Mutating a minibinder against an anti-sigma factor antagonist

The target was an anti-sigma factor antagonist from a candidate division KSB1 bacterium.

Target sequence: MLFHFYSAEQMMYCETRHENKVLIVSIASHETHFALAHELRTTVFQHIDNGERRMLVDLSRCEFIDSTFLGVLVGSAKKMNAAQGEFKLAGLGRNVRRLLQLTNLNRVFEAYENRQEALAAFYNCREVF

Starting binder sequence: RRRRFDWEELLRQLVEVFKKLTGVSSGATEEAIRAAIKLAEDPESAEKLFAVLVEKIQKYLLR

The two are predicted to dock like this:
Amino acid sequence: MLFHFYSAEQMMYCETRHENKVLIVSIASHETHFALAHELRTTVFQHIDNGERRMLVDLSRCEFIDSTFLGVLVGSAKKMNAAQGEFKLAGLGRNVRRLLQLTNLNRVFEAYENRQEALAAFYNCREVF
Amino acid sequence: RRRRFDWEELLRQLVEVFKKLTGVSSGATEEAIRAAIKLAEDPESAEKLFAVLVEKIQKYLLR
Repeated sequence: MLFHFYSAEQMMYCETRHENKVLIVSIASHETHFALAHELRTTVFQHIDNGERRMLVDLSRCEFIDSTFLGVLVGSAKKMNAAQGEFKLAGLGRNVRRLLQLTNLNRVFEAYENRQEALAAFYNCREVF
Repeated sequence: RRRRFDWEELLRQLVEVFKKLTGVSSGATEEAIRAAIKLAEDPESAEKLFAVLVEKIQKYLLR
């Protein structure tokens, strides 16, 4: 195991790491459930309270998201927005994208195909300059 | 900035989607919308409210 930071957190699969000054929260489960949603909320809200202003939730390994988990994502985006930070998603599956469109929640989230594209978006990547 | 993003309008739109999908009459809905807007002023309350609304929409779509 390369991740020495586990000792301070629960056994749930909300894995965190920094990459290029962005806190990446990776969901290492193919399905979400109530306890995982609770862990995500605790992880995200605590980090925002501690000053994180650039956060990416990577859902590329997660095929199904329940409404409780989606609610946590909405609350997280609202909290980060209030802190004038950036909150982005990566790797949304088809079902999640459809639900966001039907509920008009796609306006809340900046979502990207994969982690690399999302990370590039945090850097206001230079065009021709 | 927050000025572009209107959380109250988003919540109204979500409730309107719910109404259209379920056929719920609109009479008490405006009072419920106003209560929901007030309830959702903080992130944790918004989380729970949106979770409930999304759950109901998902269950309707599965019928």

Nothing was measured in the laboratory; every structure and every effect on binding was a computed prediction.

1. Following mutation of W to L at position 7, the binder was predicted to bind the target less tightly. W7, in the binder's first helix, had rested against target V74, A77, K78 and V108, whereas the variant could not be placed reliably on the target. Leucine is hydrophobic but much smaller, and probably could not cover the same surface.

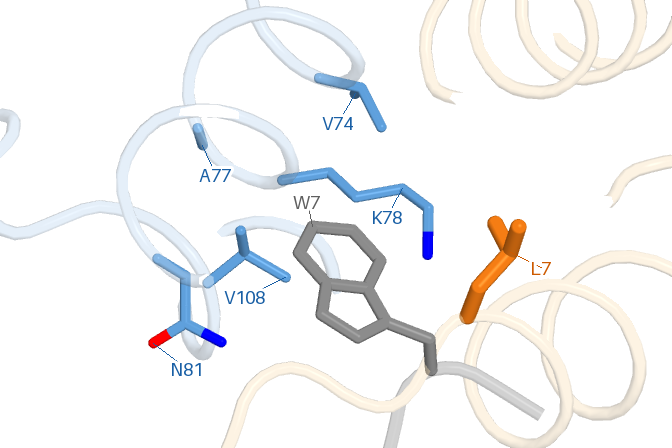
W to L at position 7 beside target V74, A77, K78 and V108, with the old side chain gray, the new one orange and target residues blue. Dashes in these pictures mark polar contacts in a single prediction; the text goes by what most predictions agree on, which may be fewer bonds.

2. Given P to F at position 43, the binder was expected to bind worse than the parent sequence, still the starting design. P43, at the start of the third helix, had fitted against target F45, G75 and K79. No dependable complex emerged with phenylalanine. Proline is compact and suits a helix's first turn, so a larger residue may have spoiled both fit and backbone shape.

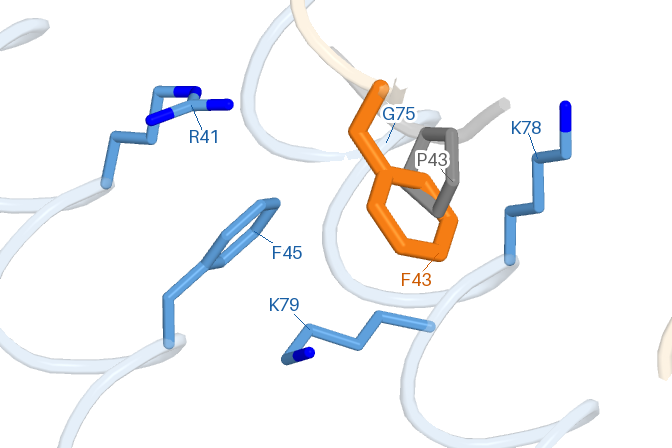
P to F at position 43, with target F45, G75 and K79.

3. The combination of F to W at position 5, A to Q at position 46 and F to W at position 50 was evaluated, and the prediction was unfavorable. Binder F5, in the N-terminal loop, had contacted target R107 and V108. In the third helix, A46 had met target K78, and F50 had met V74 and L105. All the replacements added bulk, so crowding may explain the variant's uncertain placement, but no single mutation could be blamed.

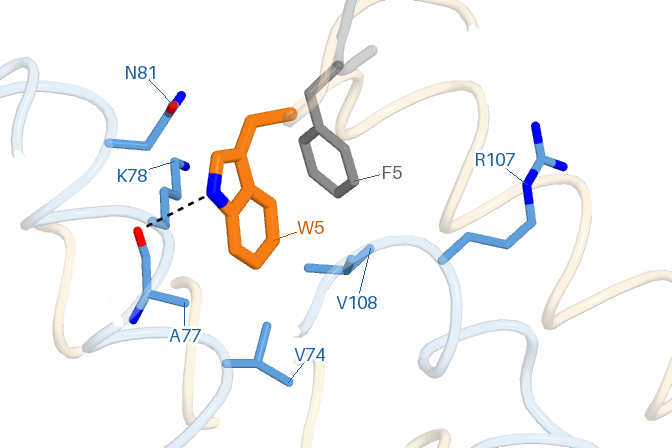
F to W at position 5, with target V74, R107 and V108.

4. With W to F at position 7, A to Q at position 40 and P to M at position 43, the binder appeared in the model to bind far less tightly. Its position on the target was unresolved. Loop residue A40 had only grazed target K78, so the loss of W7 and P43, each already sensitive to replacement, seemed the likelier cause.

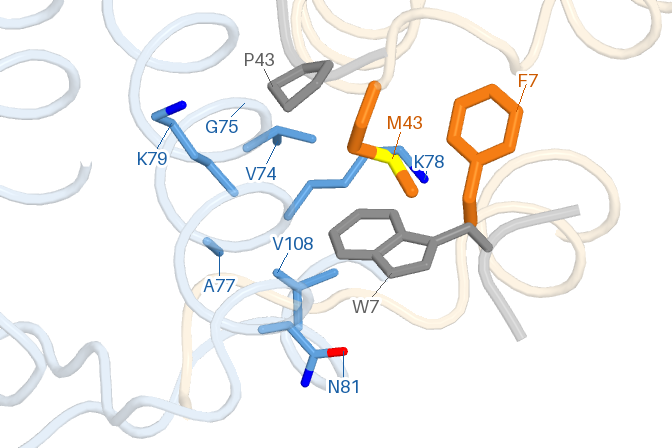
W to F at position 7 and P to M at position 43, laid onto the parent's pose near target V74, G75, K78 and K79.

5. After mutation of A to W at position 46, predicted binding was weaker. Binder A46 had lain against target K78, and the variant had no reliable binding mode. Tryptophan can stack along a lysine side chain, but there was probably too little room here.

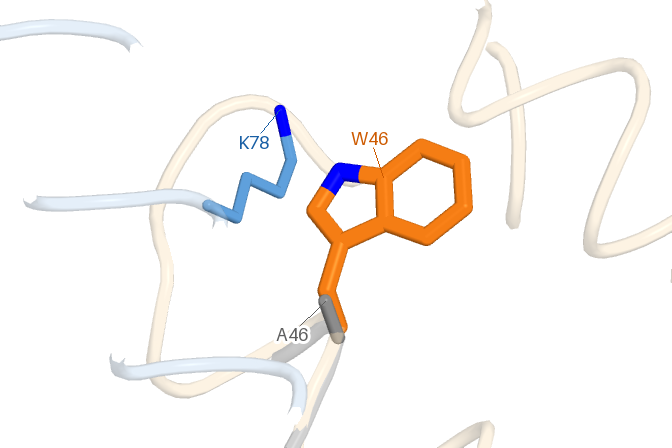
A to W at position 46, with target K78.

6. A binder given L to Q at position 10, E to P at position 41 and F to A at position 50 was expected to bind far worse. Binder L10, in the first helix, had contacted target L105 and V108, while loop residue E41 had just brushed target K78. No trustworthy complex was obtained. A polar group at 10, a constrained backbone at 41 or a cavity left by F50 could each have contributed.

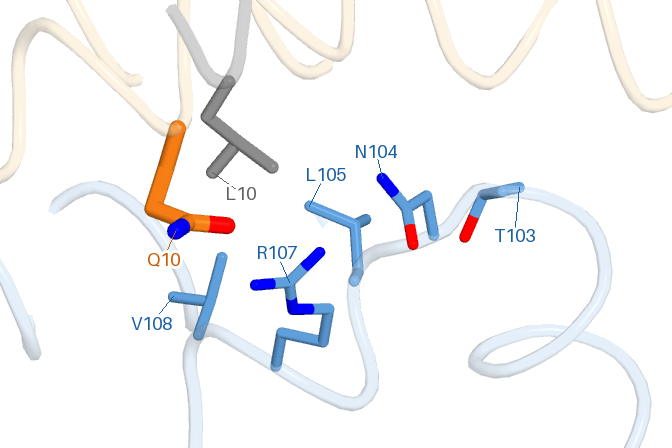
L to Q at position 10, with target L105 and V108.

7. For R to Y at position 4, F to L at position 50 and I to T at position 57, the computed effect was unfavorable. Binder R4 had made no lasting contact, and I57 had only skimmed target T103. Losing the F50 ring from target V74 and L105 was thus a plausible, though unisolated, reason why the variant's placement was uncertain.

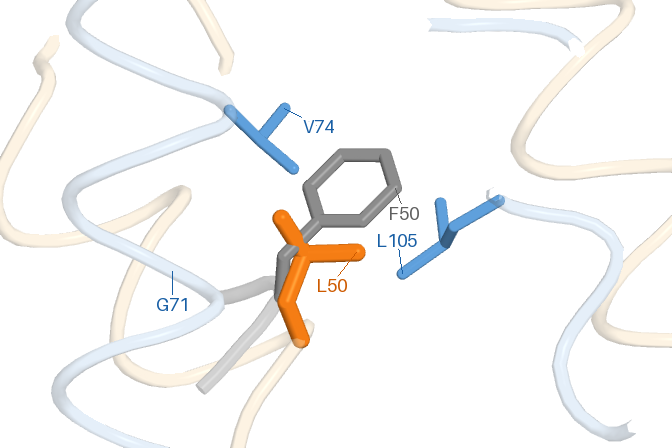
F to L at position 50, with target G71, V74 and L105.

8. With E to D at position 44, the binder appeared in the prediction to bind less tightly. E44, in the third helix, had lain along target R41, and the variant could not be positioned with confidence. The charge was unchanged, which suggested that glutamate's extra length or greater helix propensity mattered.

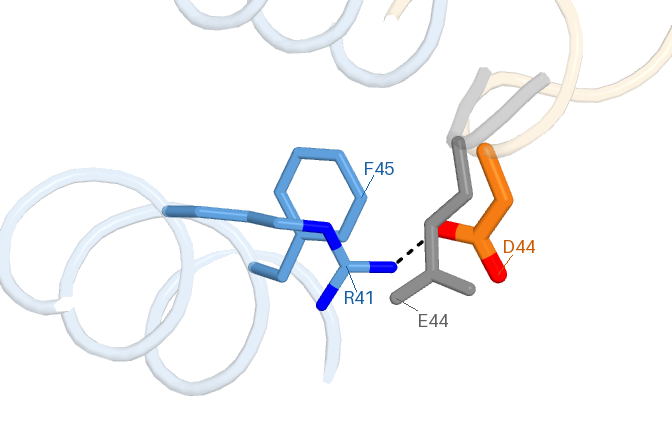
E to D at position 44, with target R41 and F45.

9. Following A to W at position 51 and L to M at position 61, both in the third helix, the binder was predicted to bind more tightly. A51 had scarcely reached target S67, T68 and G71, whereas W51 covered L70, G71, V74 and L105, a largely nonpolar surface. M61 kept the contact with target L102. The binder shifted: F5 reached target V74 and Q58 hydrogen-bonded to the target I65 backbone, while W7 left target K78 and P43 left F45 and K79. Neither mutation was tested alone. This variant became the parent sequence.

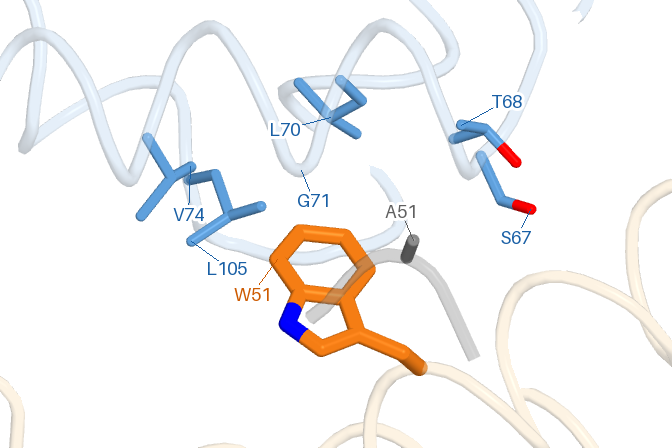
A to W at position 51, with target L70, G71, V74 and L105.

10. Given L to A at position 10, W to A at position 51 and R to Q at position 63, the binder was expected to bind better still. L10 had been only marginally in contact in the new parent, but A10 sat against target V108. Position 51 returned to glancing contact, and terminal position 63 remained unengaged. The binder moved again, and F5 gained target A77 and F109 and a backbone hydrogen bond to N81. W7 lost target V74, and Q58 lost hydrogen bonds to the backbone of target I65 and S67. Smaller side chains may have let the N-terminal loop settle closer; W51 was evidently dispensable. All three mutations were carried forward.

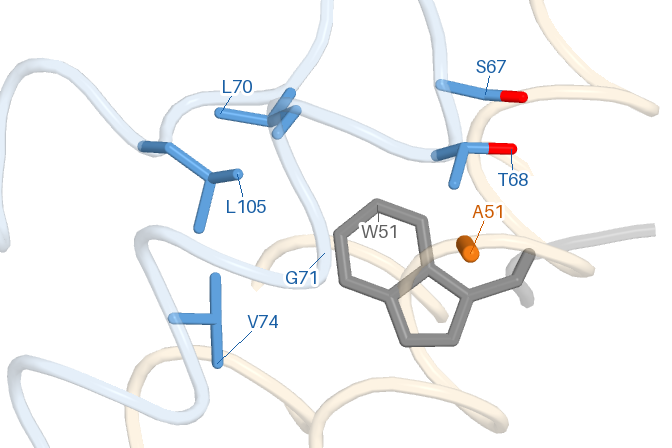
W to A at position 51, with target S67, T68, L70, G71, V74 and L105.

11. R to H at position 2, R to N at position 4 and E to D at position 44 were evaluated together, and the prediction was strongly unfavorable. In the parent sequence, binder R2 had contacted target E86, and R4 had hydrogen-bonded to the backbone of target Q84 and G85. The variant yielded no reliable complex. Shorter residues may not have reached these partners, although D44 had already been detrimental alone.

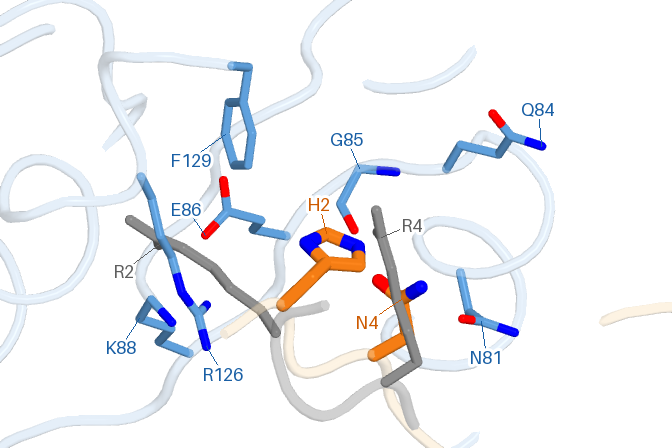
R to H at position 2 and R to N at position 4, with target Q84, G85 and E86.

12. With R to E at position 1, the binder appeared in the model to bind about as tightly as before. Neither terminal residue held a persistent contact, which may explain why charge reversal was tolerated, although binder R3 lost a hydrogen bond to the target R107 backbone. The parent sequence was retained.

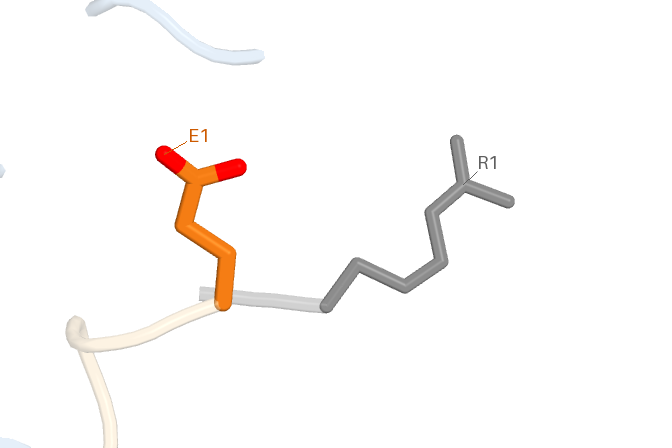
R to E at position 1, with the old binder laid onto the new pose and no target residue close enough to draw.

13. Following L to I at position 14, in the first helix, predicted binding was tighter. L14 had rested on target T103. I14 touched it only lightly, but binder I57 now made firm contact with T103. The benefit may therefore have been indirect, with the branched side chain adjusting how the binder's helices fitted together. The mutation was kept.

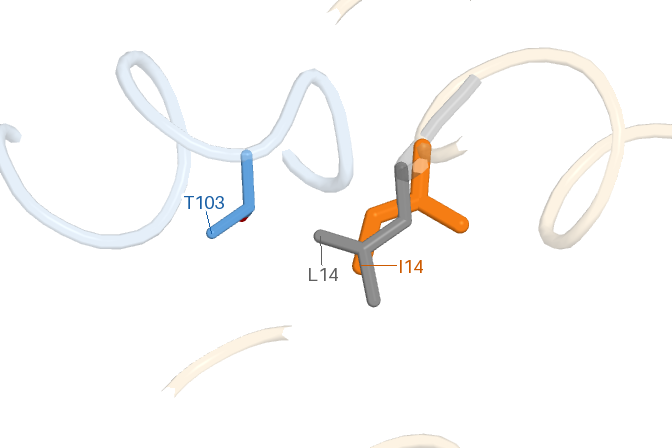
L to I at position 14, with target T103.

14. A binder given E to H at position 16, F to E at position 50 and E to F at position 55 was expected to bind far worse. Binder E16 and E55 had been peripheral, near target N104 and S67 respectively. The variant could not be placed with confidence. Burying a carboxylate against target V74 and L105 in place of F50 was the most plausible cost, though it was not tested separately.

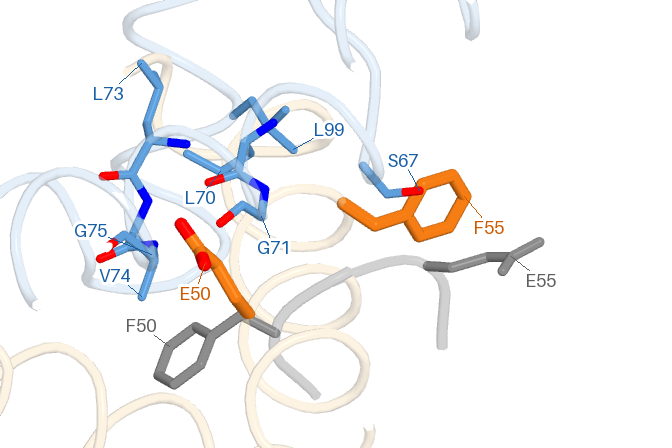
F to E at position 50 and E to F at position 55, laid onto the parent's pose near target S67, L70, G71 and V74.

15. For R to N at position 1, the computed effect on binding was favorable. In this parent sequence R1 had contacted target V128, whereas N1 had no stable partner. Far from the mutation, binder I57 gained contact with target L102. These contacts did not readily explain the result. The variant became the parent sequence.

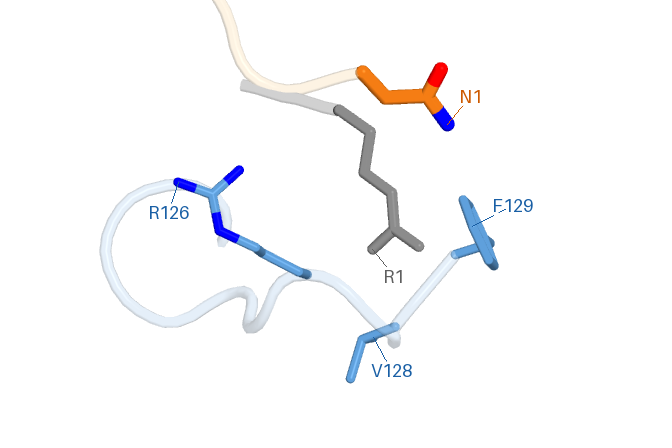
R to N at position 1, with target R126, V128 and F129.

16. With I to A at position 14, the binder appeared in the prediction to bind far less tightly. Both residues only grazed target T103, but binder Q13 lost its backbone hydrogen bond to target N104, and I57 left target L102. Binder R2 gained a hydrogen bond to the target A121 backbone but came close to the like-charged K88. Position 14 probably needed hydrophobic bulk to support neighboring interface residues. The mutation was discarded.

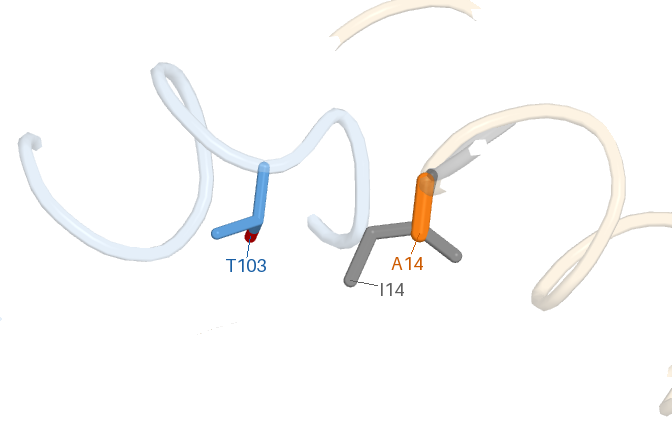
I to A at position 14, with target T103.

The best design was variant 15, which had a confidently modelled interface and was predicted to bind far better than the start. It carried R to N at position 1, L to A at 10, L to I at 14, L to M at 61 and R to Q at 63.

Final binder sequence: NRRRFDWEEALRQIVEVFKKLTGVSSGATEEAIRAAIKLAEDPESAEKLFAVLVEKIQKYMLQ

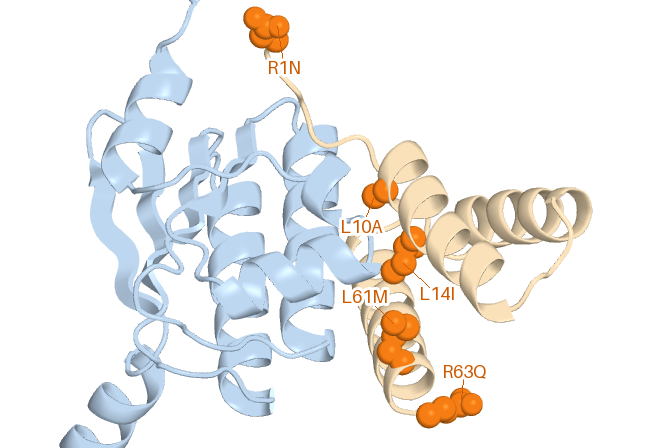
The final complex, with the target pale blue, the binder pale orange and side chains that differ from the start as orange spheres.

The predictions favored a binder that covered the target's nonpolar surface around V74, L105 and V108 with aromatic residues: F5, W7 and F50. Every variant replacing F50 fared worse, although each carried other mutations. Compact P43 and A46 suited the target's G75, K78 and K79, while binder V54, I57 and M61 supplied nonpolar contacts along target L70, L102 and T103. Alanine sufficed at binder positions 10 and 51, but position 14 favored isoleucine over leucine, and alanine fared much worse.

The favored polar contacts came from long side chains. Binder E44 and E47 met target R41, the latter through a salt bridge; Q13 hydrogen-bonded to target N104 and R107; and R4 reached the target backbone at Q84 and G85. The predictions argued against large residues at binder positions 43 and 46, smaller ones at 7, aspartate at 44, alanine at 14 and, less directly, a charge at 50.